Designing a nanobody against a Haloferax cupin domain protein

The target, a cupin domain-containing protein from Haloferax: MSYTKANYREVDELGGGLHFMRDVLETERLGFTVLECDPNWTGKAHDHAEEDHEEVYFLVSGDATLVVEGEKIPLETGDAVRVSPEDTRQFRNGDTESFVVVAGSP

The starting nanobody: QVQLVESGGGLVQPGGSLRLSCVDSRSISPYTILNWYRQAPGKERELVAALHDEDNIKYADSVKGRFTISRDNAKNTVYLQMRDLKPEDTAVYYCNLYDLRSYRPSPWGQGTQVTVSS

Backbone model:
Amino acid sequence: MSYTKANYREVDELGGGLHFMRDVLETERLGFTVLECDPNWTGKAHDHAEEDHEEVYFLVSGDATLVVEGEKIPLETGDAVRVSPEDTRQFRNGDTESFVVVAGSP
Amino acid sequence: QVQLVESGGGLVQPGGSLRLSCVDSRSISPYTILNWYRQAPGKERELVAALHDEDNIKYADSVKGRFTISRDNAKNTVYLQMRDLKPEDTAVYYCNLYDLRSYRPSPWGQGTQVTVSS
Repeated sequence: MSYTKANYREVDELGGGLHFMRDVLETERLGFTVLECDPNWTGKAHDHAEEDHEEVYFLVSGDATLVVEGEKIPLETGDAVRVSPEDTRQFRNGDTESFVVVAGSP
Repeated sequence: QVQLVESGGGLVQPGGSLRLSCVDSRSISPYTILNWYRQAPGKERELVAALHDEDNIKYADSVKGRFTISRDNAKNTVYLQMRDLKPEDTAVYYCNLYDLRSYRPSPWGQGTQVTVSS
């Protein structure tokens, strides 16, 4: 039996809220990121076409918008959005704190 | 092998200025987020500034209006210009680079000590 446990608060934040857990969890086939967003936090627009990563954004709490190829997708608590690797996405937080999980594979 | 080298720290009086530099052996990509952190004795490392791109810069509240993050792509160098320094800014300062596509930050460097005292 093999497992690895970590708390996201043990991971140094990057980019003002991103906690990349892949290394601390030692995952081989999954990306797993916790994002604690301050009000009005905006992520960098990007894609994963070269890495061929499918991602799901899950809004645990708060209010936000995920922009996918220019389309603004409003998110409320409990919403999940799958994003294809080739599509450009940008996360835009609302005016309150939000908590987000982003999972990706491979 | 990736190696970050911070420099520019030192001893300065309150109200003084310093400019920190961070040199990375890698090329900076369009997806790289450029970060400065600091860690005071007995405290956790905290984000000071993050440069996502020229229109998307975040600063810690405690340094807003006093610190400026910037980059020189030709030299693969990230700067932190610090002005109006206060004793509470005393810490070891670290830079870190993150490429959004890799899910991995750069390894930490040794940092550069900034000490603000009269």

The site takes in the target's loops at Asp12 to Gly16 and Trp41 to His48, along with Leu18, Phe20, Glu51, His53 and Glu55. The binder meets it with its three CDR loops and some framework residues. Numbering is sequential along each chain, not an antibody scheme.

All structures and binding effects here are computed; none is measured. Each variant is built from, and compared with, the best design so far, called the parent. Swaps are always in the binder.

After Ser102Thr in CDR3, how well does the nanobody bind? Prediction: probably about as well as before. Neither serine nor threonine holds a steady contact with the target, so the extra methyl group seems to have little to act on. The parent stays.

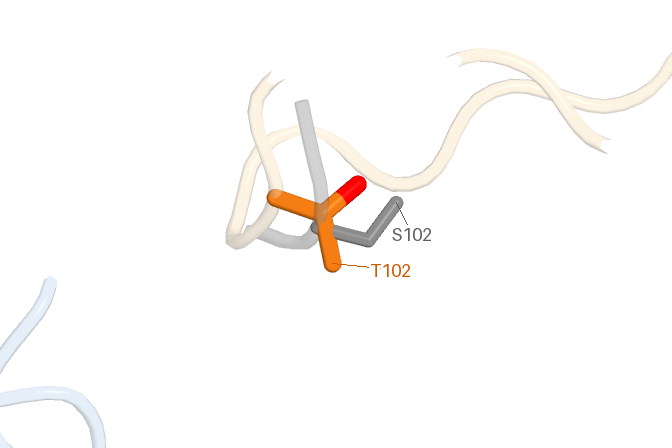
Ser102Thr, with the old side chain gray and the new one orange; target residues, blue in these close-ups, are too distant to appear here. Here and below, any dashes link polar atoms that lie close in one sampled model; the description keeps to bonds found in a majority of the models.

Does Pro30Tyr in CDR1 make the association less stable? Prediction: no, it becomes more stable. Proline offers only a backbone hydrogen bond to the target's Lys44. Tyrosine keeps that bond, lies against the lysine and hydrogen-bonds to the backbone of the target's Ala45. These additions may help, as may freeing the loop from proline's rigidity. This variant becomes the parent.

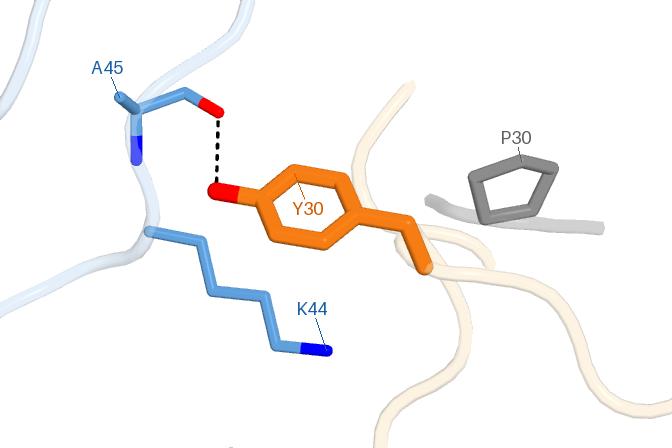
Pro30Tyr beside the target's Lys44 and Ala45.

If we introduce Tyr30Glu in CDR1 and Leu100Val in CDR3, should we expect improvement? Prediction: no, expect no meaningful change. Glutamate keeps only the backbone bond to the target's Lys44, while valine, like leucine, rests against the target's Lys44 and His46. Either tyrosine's extra contacts matter little or valine offsets their loss. Neither swap is kept.

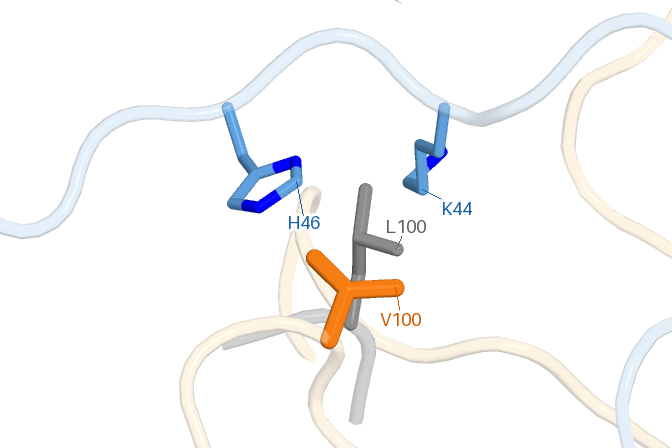
Leu100Val with the target's Lys44 and His46.

Compared with the parent, does a version with Leu100Gln and Arg104Glu, both in CDR3, bind better? Prediction: no, binding declines. The variant cannot be placed reliably on the target. In the parent, Leu100 touches the target's Lys44 and His46, and Arg104 forms a salt bridge with the target's Asp23, though near the like-charged Arg22. Making the first contact polar or facing the aspartate with another acid could each be costly. Both are dropped.

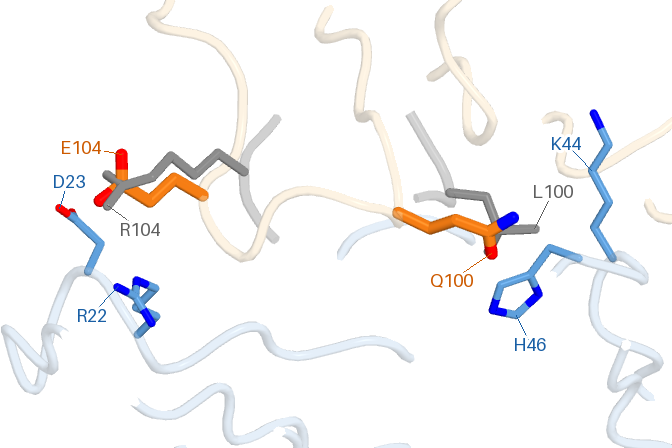
Leu100Gln and Arg104Glu with the target's Arg22, Asp23, Lys44 and His46.

Is Tyr103Phe in CDR3 a favourable change? Prediction: neutral, neither favourable nor harmful. Tyrosine touches the target's Gly31 and His53 and hydrogen-bonds to its Glu55. Phenylalanine loses that bond and sits against the target's Arg22 and His53. The hydroxyl appears dispensable, perhaps because its bond only repays the cost of leaving water. The parent is unchanged.

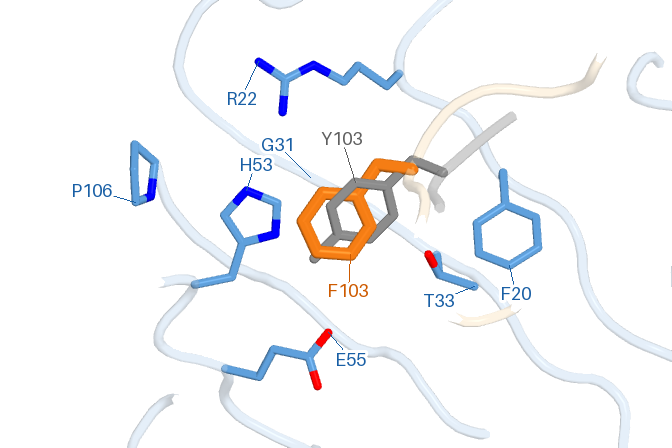
Tyr103Phe among target residues including Arg22, Gly31, His53 and Glu55.

Which binds more strongly, the parent or a variant with Ser102Phe and Arg104Ser in CDR3? Prediction: neither; they look equivalent. Ser102 only grazes the target's Phe20, whereas phenylalanine reaches the target's Glu51. Serine at 104 gives up the salt bridge to the target's Asp23, and the binder's Arg101 loses one to Glu50. These bridges may be worth little, or the new ring may compensate. The parent stands.

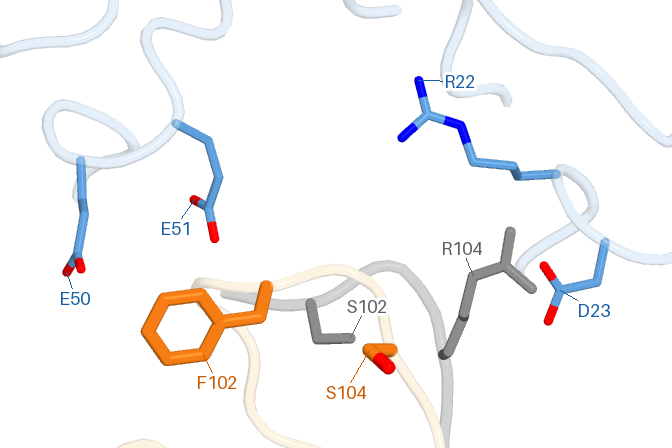
Ser102Phe and Arg104Ser near the target's Arg22, Asp23, Glu50 and Glu51.

After Leu100Gly in CDR3, how well does the nanobody bind? Prediction: probably less well than before. No dependable binding arrangement emerges. Glycine removes the side chain that meets the target's Lys44 and His46, and may also loosen the loop. Read alongside the valine and glutamine variants, this suggests that position 100 needs some nonpolar bulk. Leucine stays.

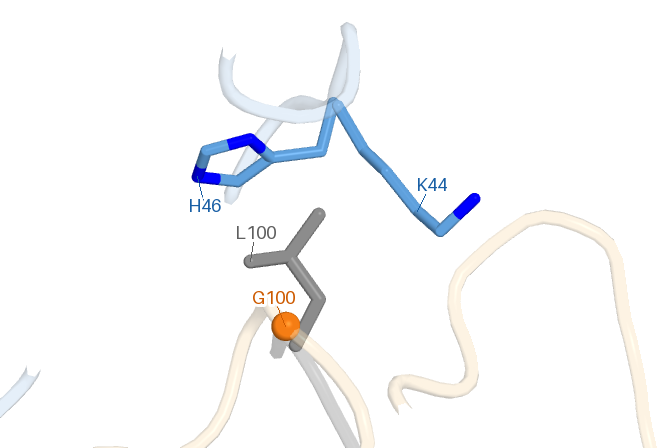
Leu100Gly with the target's Lys44 and His46.

Does Tyr98Phe in CDR3 make the association less stable? Prediction: no, it becomes more stable. Tyrosine touches the target's Leu14, Leu18 and Phe20, and phenylalanine only Leu14, so these contacts do not explain the gain. Possibly this oily patch is a poor home for a hydroxyl. Other contacts shift too, with the binder's Tyr103 gaining a hydrogen bond to the target's His48. Phe98 is carried forward.

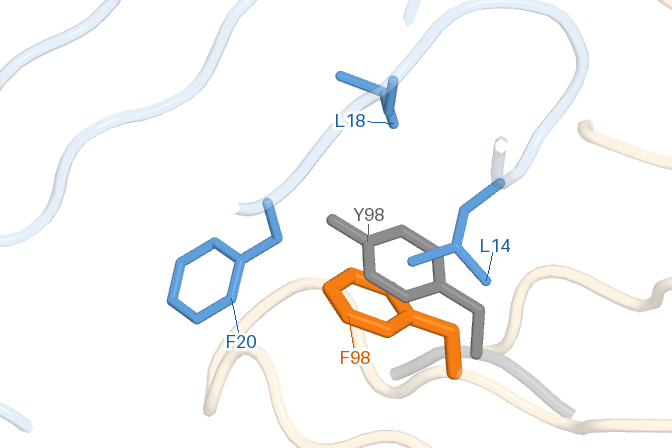
Tyr98Phe at the target's Leu14, Leu18 and Phe20.

If we introduce Leu100Val and Tyr103Leu in CDR3, should we expect improvement? Prediction: yes, improvement is expected. Valine preserves the contacts with the target's Lys44 and His46. Position 103 trades contact with the target's Phe20 and hydrogen bonds to its His48 and Glu55 for contact with its Glu51 and His53. The binder's Ile33 also reaches the target's Gly15 and Lys44. Smaller nonpolar side chains may let the binder settle better, though neither swap can be credited alone. Both join the parent.

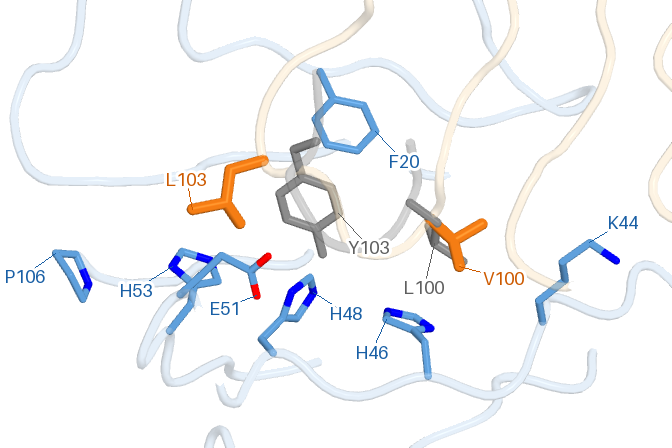
Leu100Val and Tyr103Leu with target residues including Lys44, His46, Glu51 and His53.

Compared with the parent, does a version with Thr32Tyr in CDR1 and Val100Leu in CDR3 bind better? Prediction: no, binding declines. Threonine merely brushes the target's Lys44; tyrosine makes a backbone hydrogen bond to it, and leucine keeps valine's partners. However, the binder's Ile33 loses the target's Lys44, and its Tyr30 and His52 lose hydrogen bonds to the target's backbone. The added bulk may displace these neighbours. Neither swap is retained.

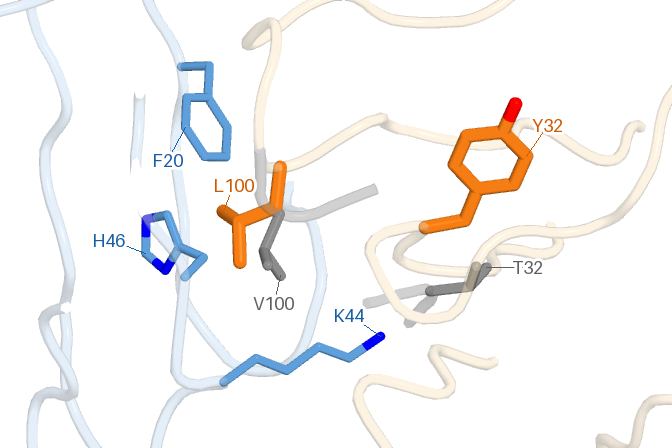
Thr32Tyr and Val100Leu near the target's Phe20, Lys44 and His46.

Are Asn56Ser in CDR2 and Phe98Arg in CDR3 favourable together? Prediction: no, strongly unfavourable. The variant finds no convincing fit. In the parent, Asn56 hydrogen-bonds to the backbone of the target's Thr42, and Phe98 lies against the target's Leu14 and Phe20. Burying a charge in that nonpolar patch is a plausible cause, but the shorter serine could also miss its bond. The parent remains.

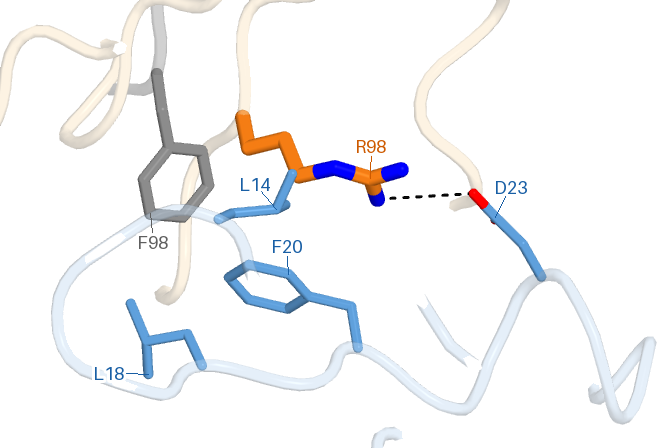
Phe98Arg with the target's Leu14, Leu18, Phe20 and Asp23.

Which binds more strongly, the parent or a variant with Tyr30Arg in CDR1 and Ala50Leu in CDR2? Prediction: the parent. Arginine retains only the backbone bond to the target's Lys44 and brings a like charge near it. Leucine touches the target's Gly15 as alanine does, but the binder's Asn35 and His52 both lose hydrogen bonds to that glycine's backbone. Repulsion, crowding or both may be responsible. The pair is set aside.

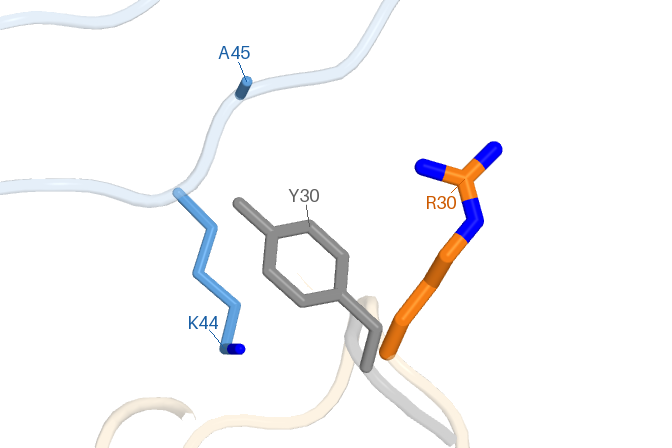
Tyr30Arg beside the target's Lys44 and Ala45.

After Thr32Asp in CDR1 and His52Leu in CDR2, how well does the nanobody bind? Prediction: probably better than before. Aspartate, like threonine, hardly reaches the target's Lys44, though its charge may suit the neighbourhood. Leucine gives up histidine's hydrogen bond to the target's Gly15 and its contact with Trp41, but fits against Gly15 and Gly43 and keeps the backbone bond to Lys44. Glycines leave room for close nonpolar contact, which may contribute. Both swaps are carried forward.

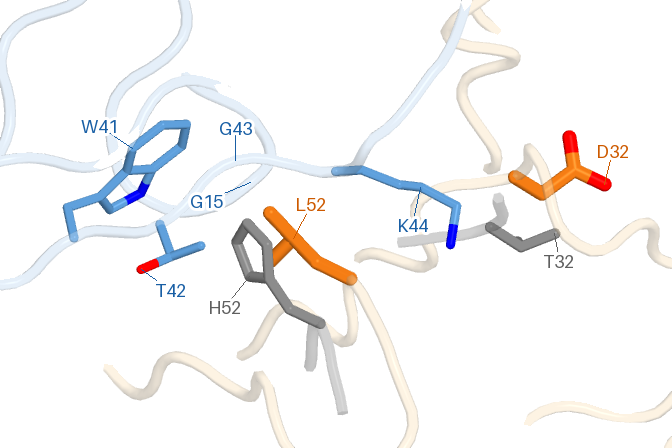
Thr32Asp and His52Leu with target residues including Gly15, Trp41, Gly43 and Lys44.

Do Leu52Gln and Asn56Glu in CDR2 make the association less stable? Prediction: yes, it becomes less stable. Glutamine leaves the target's two glycines for its Trp41 and a hydrogen bond to the Thr42 backbone. Glutamate touches that tryptophan too, but cannot donate asparagine's bond to Thr42. The binder's Asp53 loses its salt bridge to the target's Lys44, while its Lys58 gains bridges to the target's Glu13 and Asp38. The new polar contacts apparently fail to cover the losses. The parent stays.

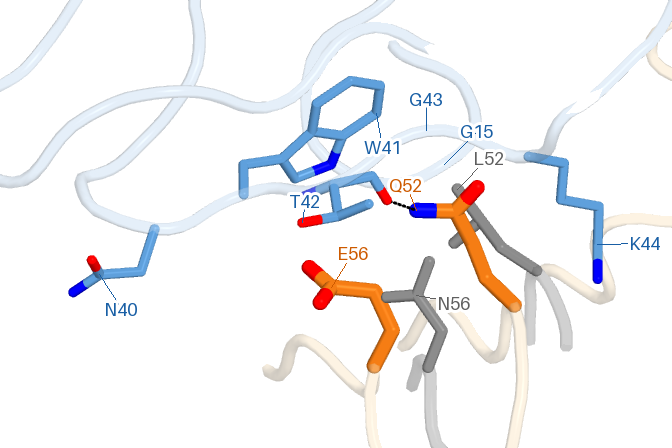
Leu52Gln and Asn56Glu with target residues including Gly15, Trp41, Thr42 and Gly43.

If we introduce Asp53Glu in CDR2 and Pro105Leu in CDR3, should we expect improvement? Prediction: yes, improvement is expected. The longer glutamate keeps the salt bridge to the target's Lys44 and also lies along that side chain. Proline only skims the target's Asp23, whereas leucine meets the target's nonpolar Leu14. Either added contact could account for the gain. This variant becomes the parent.

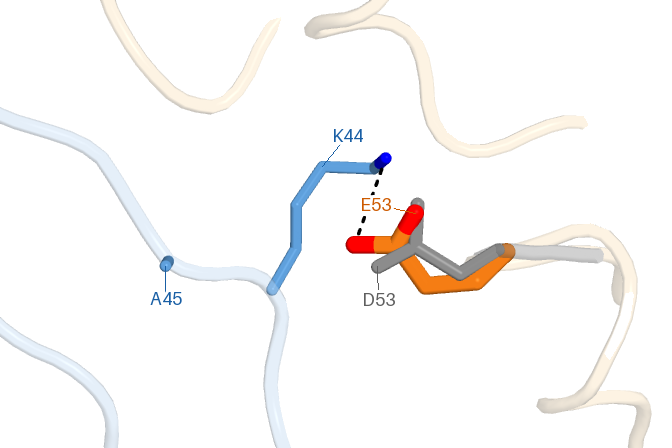
Asp53Glu beside the target's Lys44 and Ala45.

Compared with the parent, does a version with Asn35Arg in CDR1 and Arg101Glu in CDR3 bind better? Prediction: no, binding declines sharply. The variant has no trustworthy placement. In the parent, Asn35 touches the target's Leu14 and hydrogen-bonds to its Gly15 backbone, a spot probably too tight for arginine. Arg101 rests on the target's Asp47 and makes a backbone bond to its His48; glutamate there may be repelled by Asp47, Glu50 and Glu51. Both are discarded.

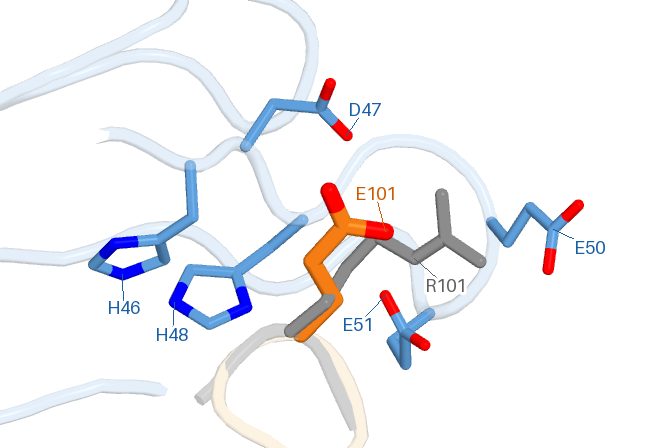
Arg101Glu, laid onto the earlier design's pose, with the target's His46, Asp47, His48, Glu50 and Glu51.

The best design overall carries Pro30Tyr, Thr32Asp, His52Leu, Asp53Glu, Tyr98Phe, Leu100Val, Tyr103Leu and Pro105Leu. It is predicted to bind far better than the starting nanobody, with a confidently modelled interface.

Its sequence: QVQLVESGGGLVQPGGSLRLSCVDSRSISYYDILNWYRQAPGKERELVAALLEEDNIKYADSVKGRFTISRDNAKNTVYLQMRDLKPEDTAVYYCNLFDVRSLRLSPWGQGTQVTVSS

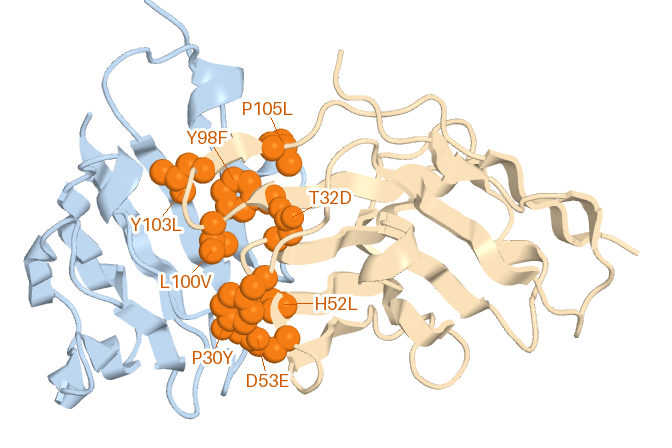
The final complex, with the target pale blue, the binder pale orange and the side chains that differ from the start as orange spheres.

What does this target want from a binder? The predictions favour nonpolar side chains over its Leu14 and Phe20, supplied by the binder's Phe98, Leu103 and Leu105. Beside the target's Lys44 and His46, they favour a modest nonpolar residue such as valine at binder position 100. The best design also puts Leu52 against the target's Gly15, Trp41 and Gly43, and Glu53 against its Lys44. At position 30, tyrosine beats proline, although only the backbone bond survives in the final model.

The predictions also favour keeping the binder's Asn35 and Asn56 for their bonds to the target's backbone, a small residue at 50, and Arg101 beside the target's acidic residues. Framework residues Tyr37, Arg45, Leu47 and Trp108 hold the target's Asp12 and Glu13, but go untested. Position 102 looks tolerant.

The clearest thing to avoid is glycine at 100. Paired swaps also argue, less certainly, against arginine at 30, 35 or 98, extra bulk at 32 or 50, glutamine at 52 or 100, and glutamate at 56, 101 or 104.